# Fitting a helical minibinder to an eEF1A C-terminal domain

How does a small helical protein hold on to a surface that is both greasy and charged? This site offered strands bearing valine, isoleucine and arginine, with methionine, tryptophan and tyrosine nearby. A partner had to cover the nonpolar side chains without stranding the polar ones away from water.

The target was a eukaryotic GTP-eEF1A C-terminal domain-containing protein, possibly just one domain of it. Every structure here was computed, and every verdict on binding was inferred from those structures without any measurement.

Target sequence: MDFFLWGLKRGYVASNSKDDPAKVAASFTSQVVIMNHLGQIKNGYTPVLDCHTSHIAVKFSEILTKIDWRTGHEIEKEPKFLKNSEAAIINMTPTKPMVVEAYSAYPPLGRFAIRDMRQTVGVGVIKSVVKKDPSGAK

Starting binder: PSREELGKMLLKEMIKLEKKSGGKIDPVEIKQNAISKVLKENGIEDSDEARKQLMMALVEYIIKHPEYVKKLLNQ

Here is the predicted structure of the unmutated complex.
């Protein structure tokens, strides 16, 4: 219910404005497990992420590493695609302003479900965030 | 049970099912069966939302406890 309030309260009570550009992500890197997808997931895939109260389409800009979902160990660098039940480290670029945080810093803004065609495709957590630079970035 | 405890339970169940199968069962099937069992054992109604949250908890657990996960897998 109050997930948005948790985000403001936890991270930056002194900055409780949603229009603070320093909080909006330019990109972020996530660990993802694919739960339900019919085909192959490739770079450029743009599903909706459900993160806290955000429901924003996010581009899988680059699938960096296919990993063993159990250990987090690398299986393959720069895989061509992901299949159902596989896990990966993925660089993601939101298509609209999106406030997210690393899971370690603030779990409610650092975990998400991946939605496509009314199904949950997978789940993930954010490992790191590149924030937009308010001095020169959009 | 806490979100962290649920993630741990799912991890252990998936490892248990894989060992039982001798490593031959489809990872998708292992995941589905483990999720169903953990939800049932904890009195959680099986739904798309519950499955989503349990899988999130699993991923969260693995990230938070990498050394413990390695230990479980090396048994």
């Amino acid at each position: 219910m109050d997930f948005f309030l948790w985000g403001l309260k936890r991270g930056y009570v002194a900055s409780n404005s949603k229009d603070d550009p320093a909080k909006v992500a330019a990109s972020f890197t996530s660990q993802v497990v694919i739960m339900n997808h019919l085909g192959q997931i490739k770079n450029g895939y743009t599903p909706v992420l459900d993160c806290h109260t955000s429901h924003i389409a996010v581009k899988f800009s680059e699938i960096l590493t296919k990993i063993d979902w159990r250990t987090g160990h690398e299986i393959e660098k720069e895989p061509k695609f992901l299949k159902n039940s596989e896990a990966a480290i993925i660089n993601m670029t939101p298509t609209k302003p999106m406030v997210v945080e690393a899971y370690s810093a603030y779990p409610p803004l650092g975990r998400f479900a991946i939605r496509d065609m009314r199904q949950t495709v997978g789940v993930g957590v954010i490992k790191s965030v590149v924030k937009k630079d308010p001095s020169g970035a959009k | 049970p806490s979100r962290e405890e649920l993630g741990k339970m799912l991890l252990k169940e998936m490892i248990k099912l894989e060992k039982k199968s001798g490593g031959k069962i489809d990872p998708v099937e292992i995941k589905q069966n483990a999720i169903s069992k953990v939800l049932k054992e904890n009195g959680i109604e099986d739904s798309d939302e519950a499955r989503k949250q349990l899988m999130m908890a699993l991923v969260e657990y693995i990230i938070k406890h990498p050394e413990y996960v390695k230990k479980l897998l090396n048994q």

The binder had 75 residues and four helices. Helix 3 lay across the target's strands, reaching M35 and T120 toward one end and Y103 toward the other. Helices 1 and 4 met the target loop carrying W69 and R70, while helix 2 met N84 and the backbone of I34 and M35. A script chose the swaps, building each variant on the incumbent, the best design up to that point.

## E18Q and L73F

The first variant combined E18Q and L73F, and in the model it appeared to leave binding about the same. E18, on binder helix 1, had formed a salt bridge with target R70, which the neutral glutamine only grazed. On helix 4, phenylalanine rested against target R70 and T71, as leucine had. Binder K31 also gained a hydrogen bond to target S85. The bridge therefore seemed dispensable here, unless the other changes compensated. The starting design remained the incumbent.

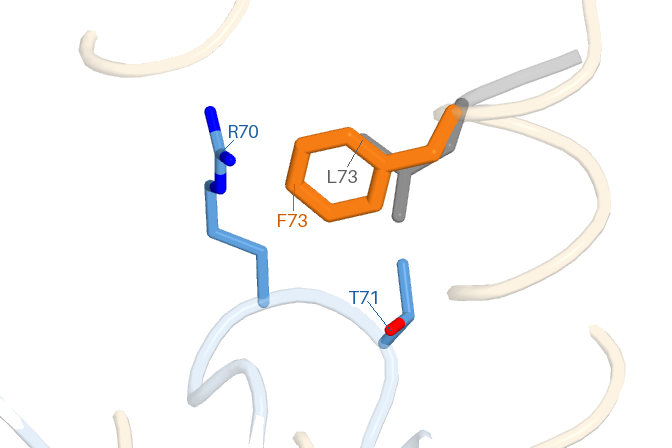
L73F beside target R70 and T71, with the old side chain gray, the new one orange and target residues blue. These views use one predicted model apiece and draw its polar contacts as dashes; the text follows the consensus of the predictions, so the two can differ.

## E18A and K52W

Together, E18A and K52W were predicted to weaken binding. Alanine could not reproduce the bridge to target R70. On helix 3, K52 had lain along target A113 and T120, where a rigid indole may fit less easily than a flexible lysine. The variant had no reliable placement on the target, so neither explanation could be checked, and it was dropped.

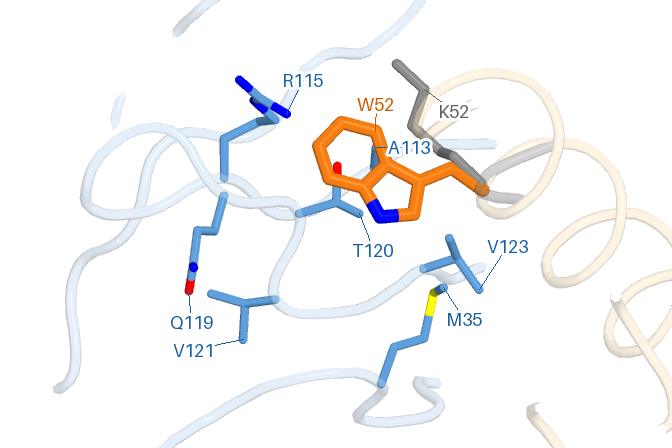
K52W laid onto the earlier pose, near target A113, R115, T120 and V123.

## E60R and I62K

The variant with E60R and I62K, both on helix 3, was expected to bind worse. E60 had made a salt bridge with target R111 and a hydrogen bond to Y103, while I62 had leaned on target W69 and R70. Each swap put a positive charge near a target arginine, so repulsion was a plausible cause. No trustworthy pose emerged, and neither swap was kept.

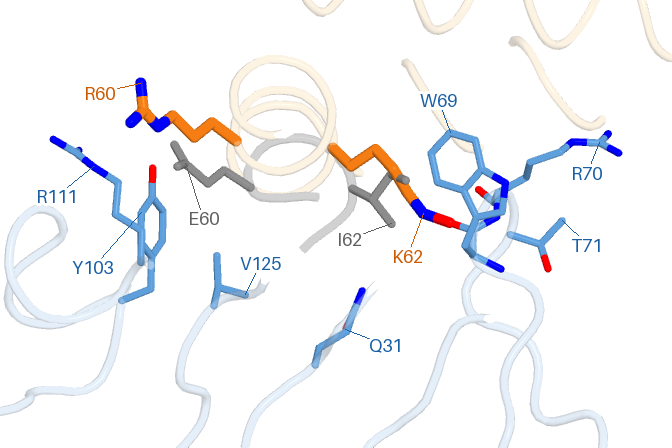
E60R and I62K among target W69, R70, Y103 and R111.

## R3Q and M55I

Against the incumbent, R3Q with M55I was predicted to make a poorer binder. R3, on helix 1, had sat against the like-charged target R111, so neutralizing it might have offered relief. M55, however, had reached from helix 3 to target M35 and V123, and isoleucine is shorter and branches close to the backbone. Lost packing may have outweighed any relief, but the pose was too uncertain to tell. The pair was discarded.

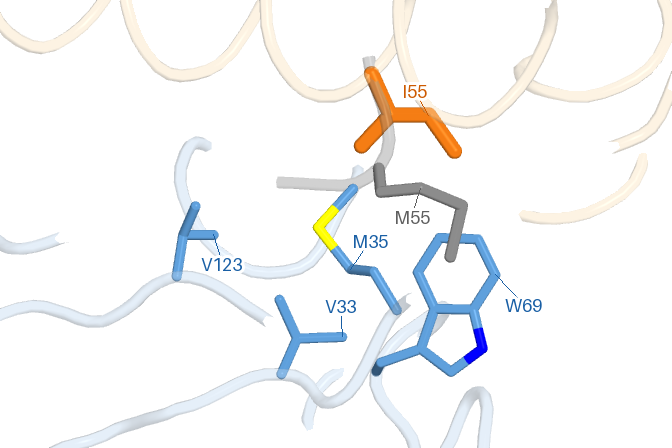
M55I with target V33, M35, W69 and V123.

## L58F and I62F

The variant carrying L58F and I62F was expected to keep roughly the incumbent's affinity. Both helix 3 residues had touched target W69, with I62 also meeting R70. The new rings gave up that packing: F58 merely brushed target V33, and F62 brushed target Q31. Binder K52 lost its contact with target T120 as well. Extra bulk brought no predicted benefit, and the incumbent stayed.

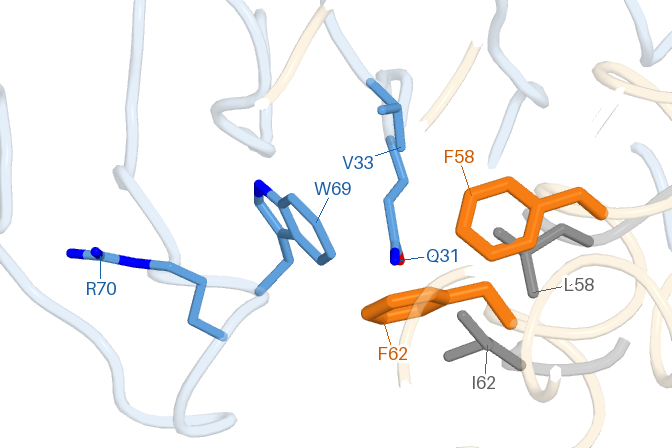
L58F and I62F near target Q31, V33, W69 and R70.

## R51H and M55F

Introducing R51H and M55F into helix 3 lowered the predicted affinity. R51 had only skimmed target M35, whereas M55 had nestled against M35 and V123. Phenylalanine is nonpolar too, but cannot bend as methionine does. The model found no dependable pose, so either swap could have been responsible, and both were set aside.

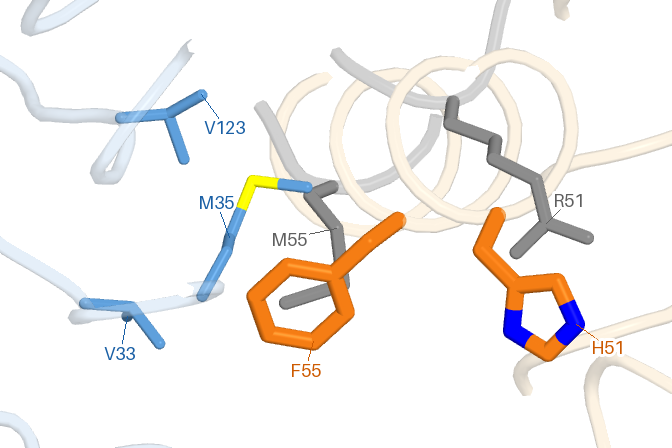
M55F and R51H near target V33, M35 and V123.

## K31Q and I62V

Next came K31Q with I62V, which appeared in the model to enhance binding greatly. K31, on helix 2, had hydrogen-bonded to the backbone of target I34 and M35. The glutamine made only light contact with those residues and with target V33 and S85. V62 preserved the packing on target W69 and R70 with one carbon fewer.

The contacts did not explain so large a gain. Removing a charge from the interface may have reduced the cost of shedding water, or valine may have seated helix 3 better. Neither swap could claim the credit alone, and both entered the new incumbent.

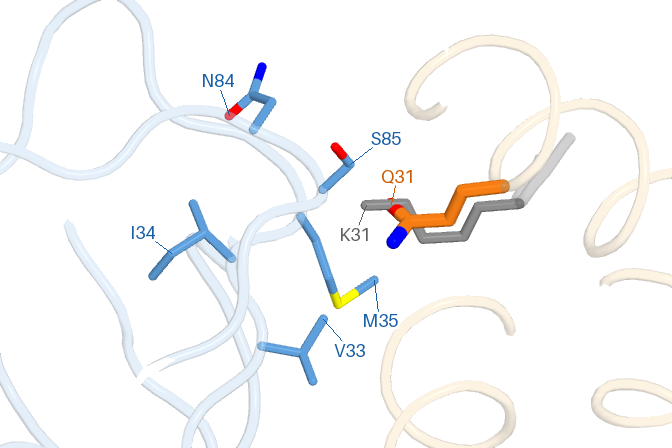
K31Q beside target V33, I34, M35, N84 and S85.

## L58A and K64E

L58A and K64E together improved predicted binding. Even as alanine, binder position 58 still touched target W69. Farther along helix 3, K64 had rested on target Y103, and glutamate now formed a hydrogen bond to it, while binder E60 lost its own bond to that tyrosine.

The neighbors adjusted too. Binder V59 moved from target V33 to W69, binder L11 moved from W69 to R70, and binder Q31 settled against target S85. The smaller side chain may have made room around the tryptophan, though the glutamate could equally have mattered. This variant became the incumbent.

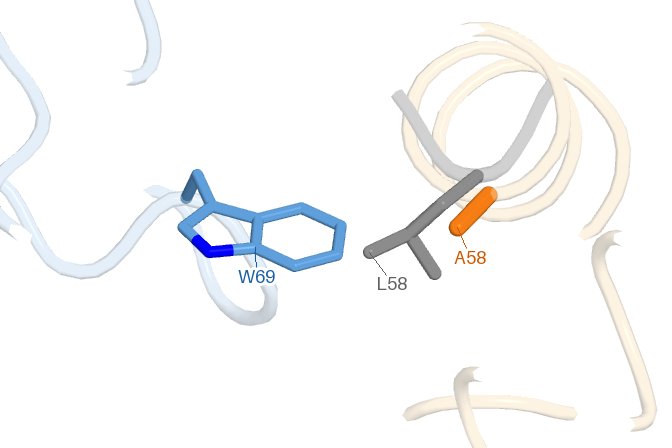
L58A against target W69.

## E60D

The E60D variant was predicted to bind far worse. E60 had been packing against target Y103 while pairing with R111. Aspartate kept the charge but shortened the side chain by one methylene, and the binder no longer had a convincing pose. Since this swap came alone, it suggested that reach mattered here in addition to charge. Glutamate stayed.

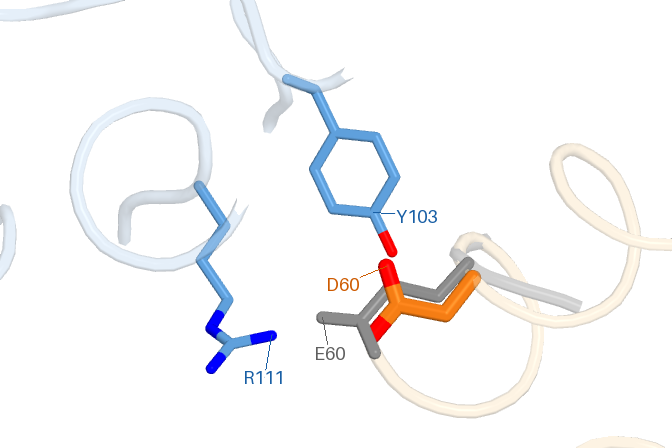
E60D laid onto the earlier pose, with target Y103 and R111.

## I15A and E60D

Compared with the incumbent, I15A plus E60D made a far poorer binder in the prediction. I15, on helix 1, had grazed target R70, and alanine made no consistent contact. D60 did bridge to target R111, but in a different pose and without the packing on Y103. Keeping that bridge was evidently not enough. E60D had already been costly alone, so little could be learned about I15A, and neither was retained.

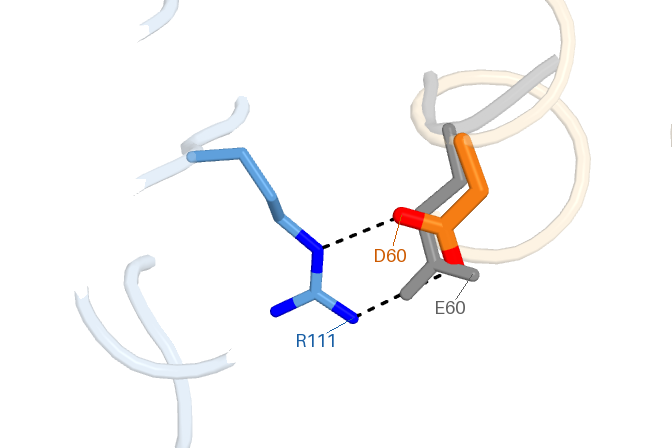
E60D and target R111, with the old binder laid onto the new pose.

## E18S and E64A

The variant with E18S and E64A was expected to lose much of its affinity. The swaps removed binder E18's bridge to target R70 and binder E64's hydrogen bond to target Y103, and no credible pose remained. Because an earlier variant had tolerated glutamine at 18, the bridge alone was not an obvious explanation. Losing both polar contacts, or simply two negative charges near a site rich in arginine, may have been too much. The incumbent held.

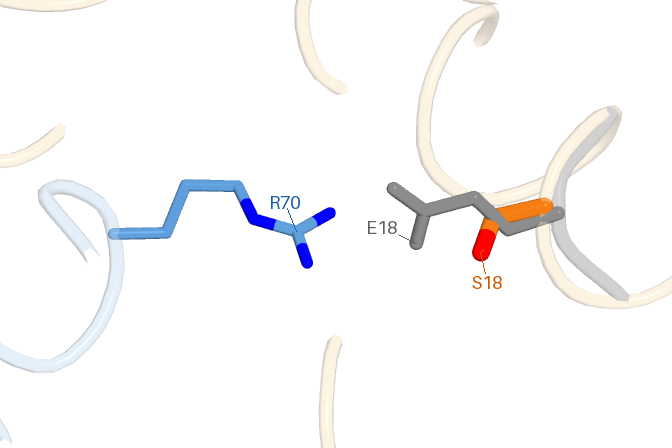
E18S laid onto the earlier pose, beside target R70.

## I63Q

Introducing I63Q sharply lowered the predicted affinity. In the incumbent, this helix 3 isoleucine sat against target Y103 and V125. Glutamine put a polar amide where a branched hydrocarbon had covered a ring and a valine, and the model could no longer place the binder with confidence. The position apparently needed nonpolar packing, and isoleucine was kept.

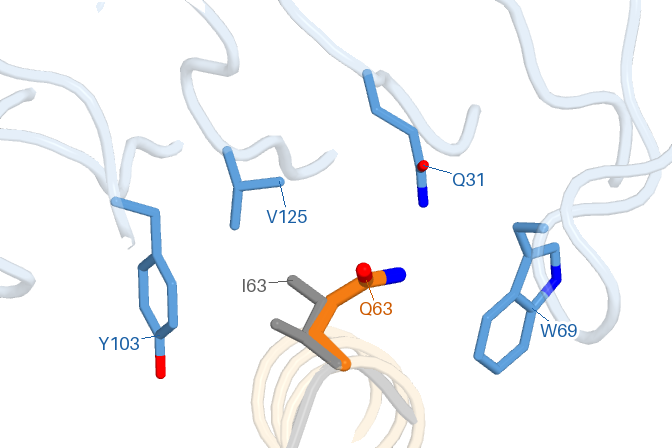
I63Q laid onto the earlier pose, near target Q31, W69, Y103 and V125.

## K52L and V62D

When K52L and V62D were modeled together, they appeared to impair binding severely. The binder adopted a different pose. Its position 52 left target A113 and T120 for M35, W69 and S85, while position 62 left W69 and R70 and only brushed R111. Aspartate might have seemed a match for R70, but a charge against the tryptophan was probably unwelcome. Leucine may also have encouraged the move. Both swaps were dropped.

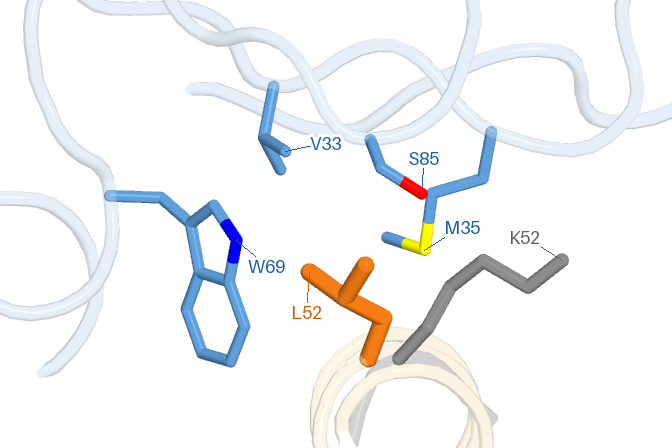
K52L near target V33, M35, W69 and S85, with the old binder laid onto the new pose.

## R51L

R51L alone greatly weakened predicted binding. The arginine had hardly touched target M35, whereas leucine packed against target W69 in a shifted pose. Binder V28 lost target N84, binder Q31 lost S85, and binder D48 lost a salt bridge to target R115. A new greasy spot may have drawn the helix out of register, gaining one contact at the expense of others. Arginine remained.

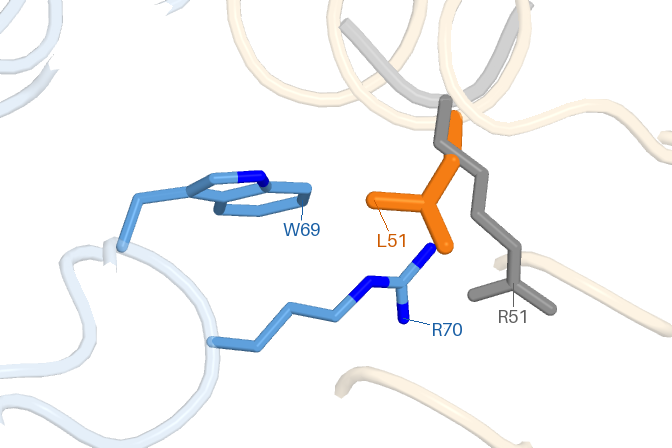
R51L near target W69 and R70, with the old binder laid onto the new pose.

## V28A

The V28A variant was predicted to bind better. On helix 2, alanine kept valine's contact with target N84. Binder Q31 gained a hydrogen bond to the backbone of target I34, and binder L11 regained target W69. Alanine is smaller and favors helices more than valine does, so it may have let helix 2 settle more comfortably. The variant became the incumbent.

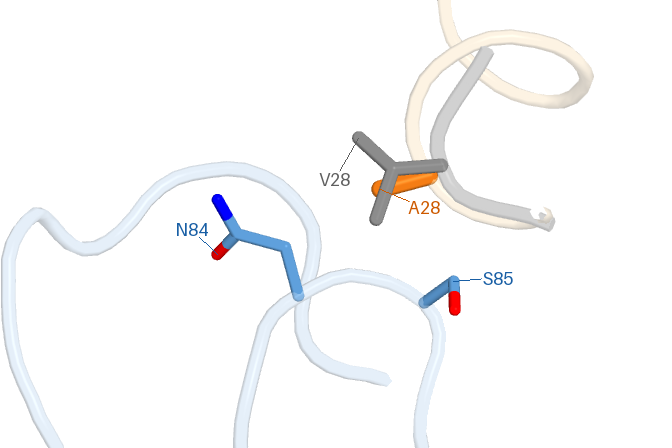
V28A beside target N84 and S85.

## E18W and K52Y

Against the incumbent, E18W with K52Y was predicted to leave a far poorer binder. Tryptophan gave up the bridge to target R70 and found no lasting partner. Tyrosine kept lysine's contacts with target A113 and T120, and added V123 and a hydrogen bond to the A113 backbone. Yet binder Q31 lost its bond to target I34, and binder D48 its bridge to target R115. Those losses may have outweighed the local gain, and the pair was not kept.

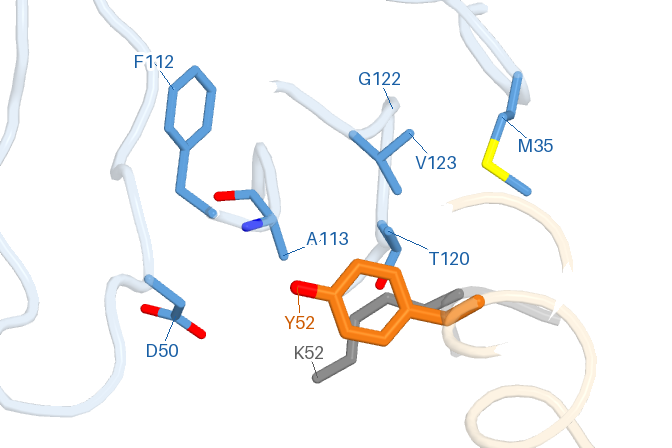
K52Y among target M35, A113, T120 and V123.

## What the predictions favored

The best design carried V28A, K31Q, L58A, I62V and K64E. It was predicted to bind far better than the starting design, with a confidently modeled interface.

Final binder: PSREELGKMLLKEMIKLEKKSGGKIDPAEIQQNAISKVLKENGIEDSDEARKQLMMAAVEYVIEHPEYVKKLLNQ

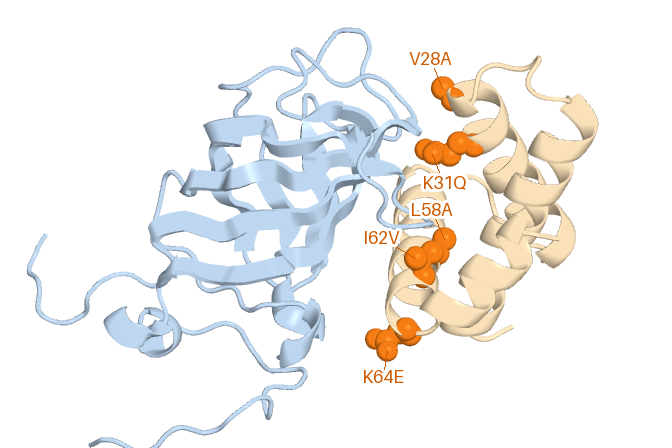
The final complex, with the target pale blue, the binder pale orange and the side chains that differ from the start as orange spheres.

The predictions favored a nonpolar face on binder helix 3: M55 and M56 over target V123, I63 against target Y103 and V125, and compact A58, V59 and V62 around target W69. On helix 2, they preferred a small alanine at 28 beside target N84, with neutral Q31 bonding to the target's backbone.

Acidic binder residues bordered that face. E60 paired with target R111, E64 bonded to Y103, D48 met R115, and E18 met R70. The evidence was strongest for a full-length glutamate at 60. D48 was never swapped, and E18 was replaced once without predicted harm.

The clearest things to avoid, each tested alone, were aspartate at binder position 60, glutamine at 63 and leucine at 51. Paired swaps also argued, less firmly, against a charge at 62 and against replacing M55 or K52. Overall, the models favored snug nonpolar packing, edged by polar side chains long enough to reach their partners.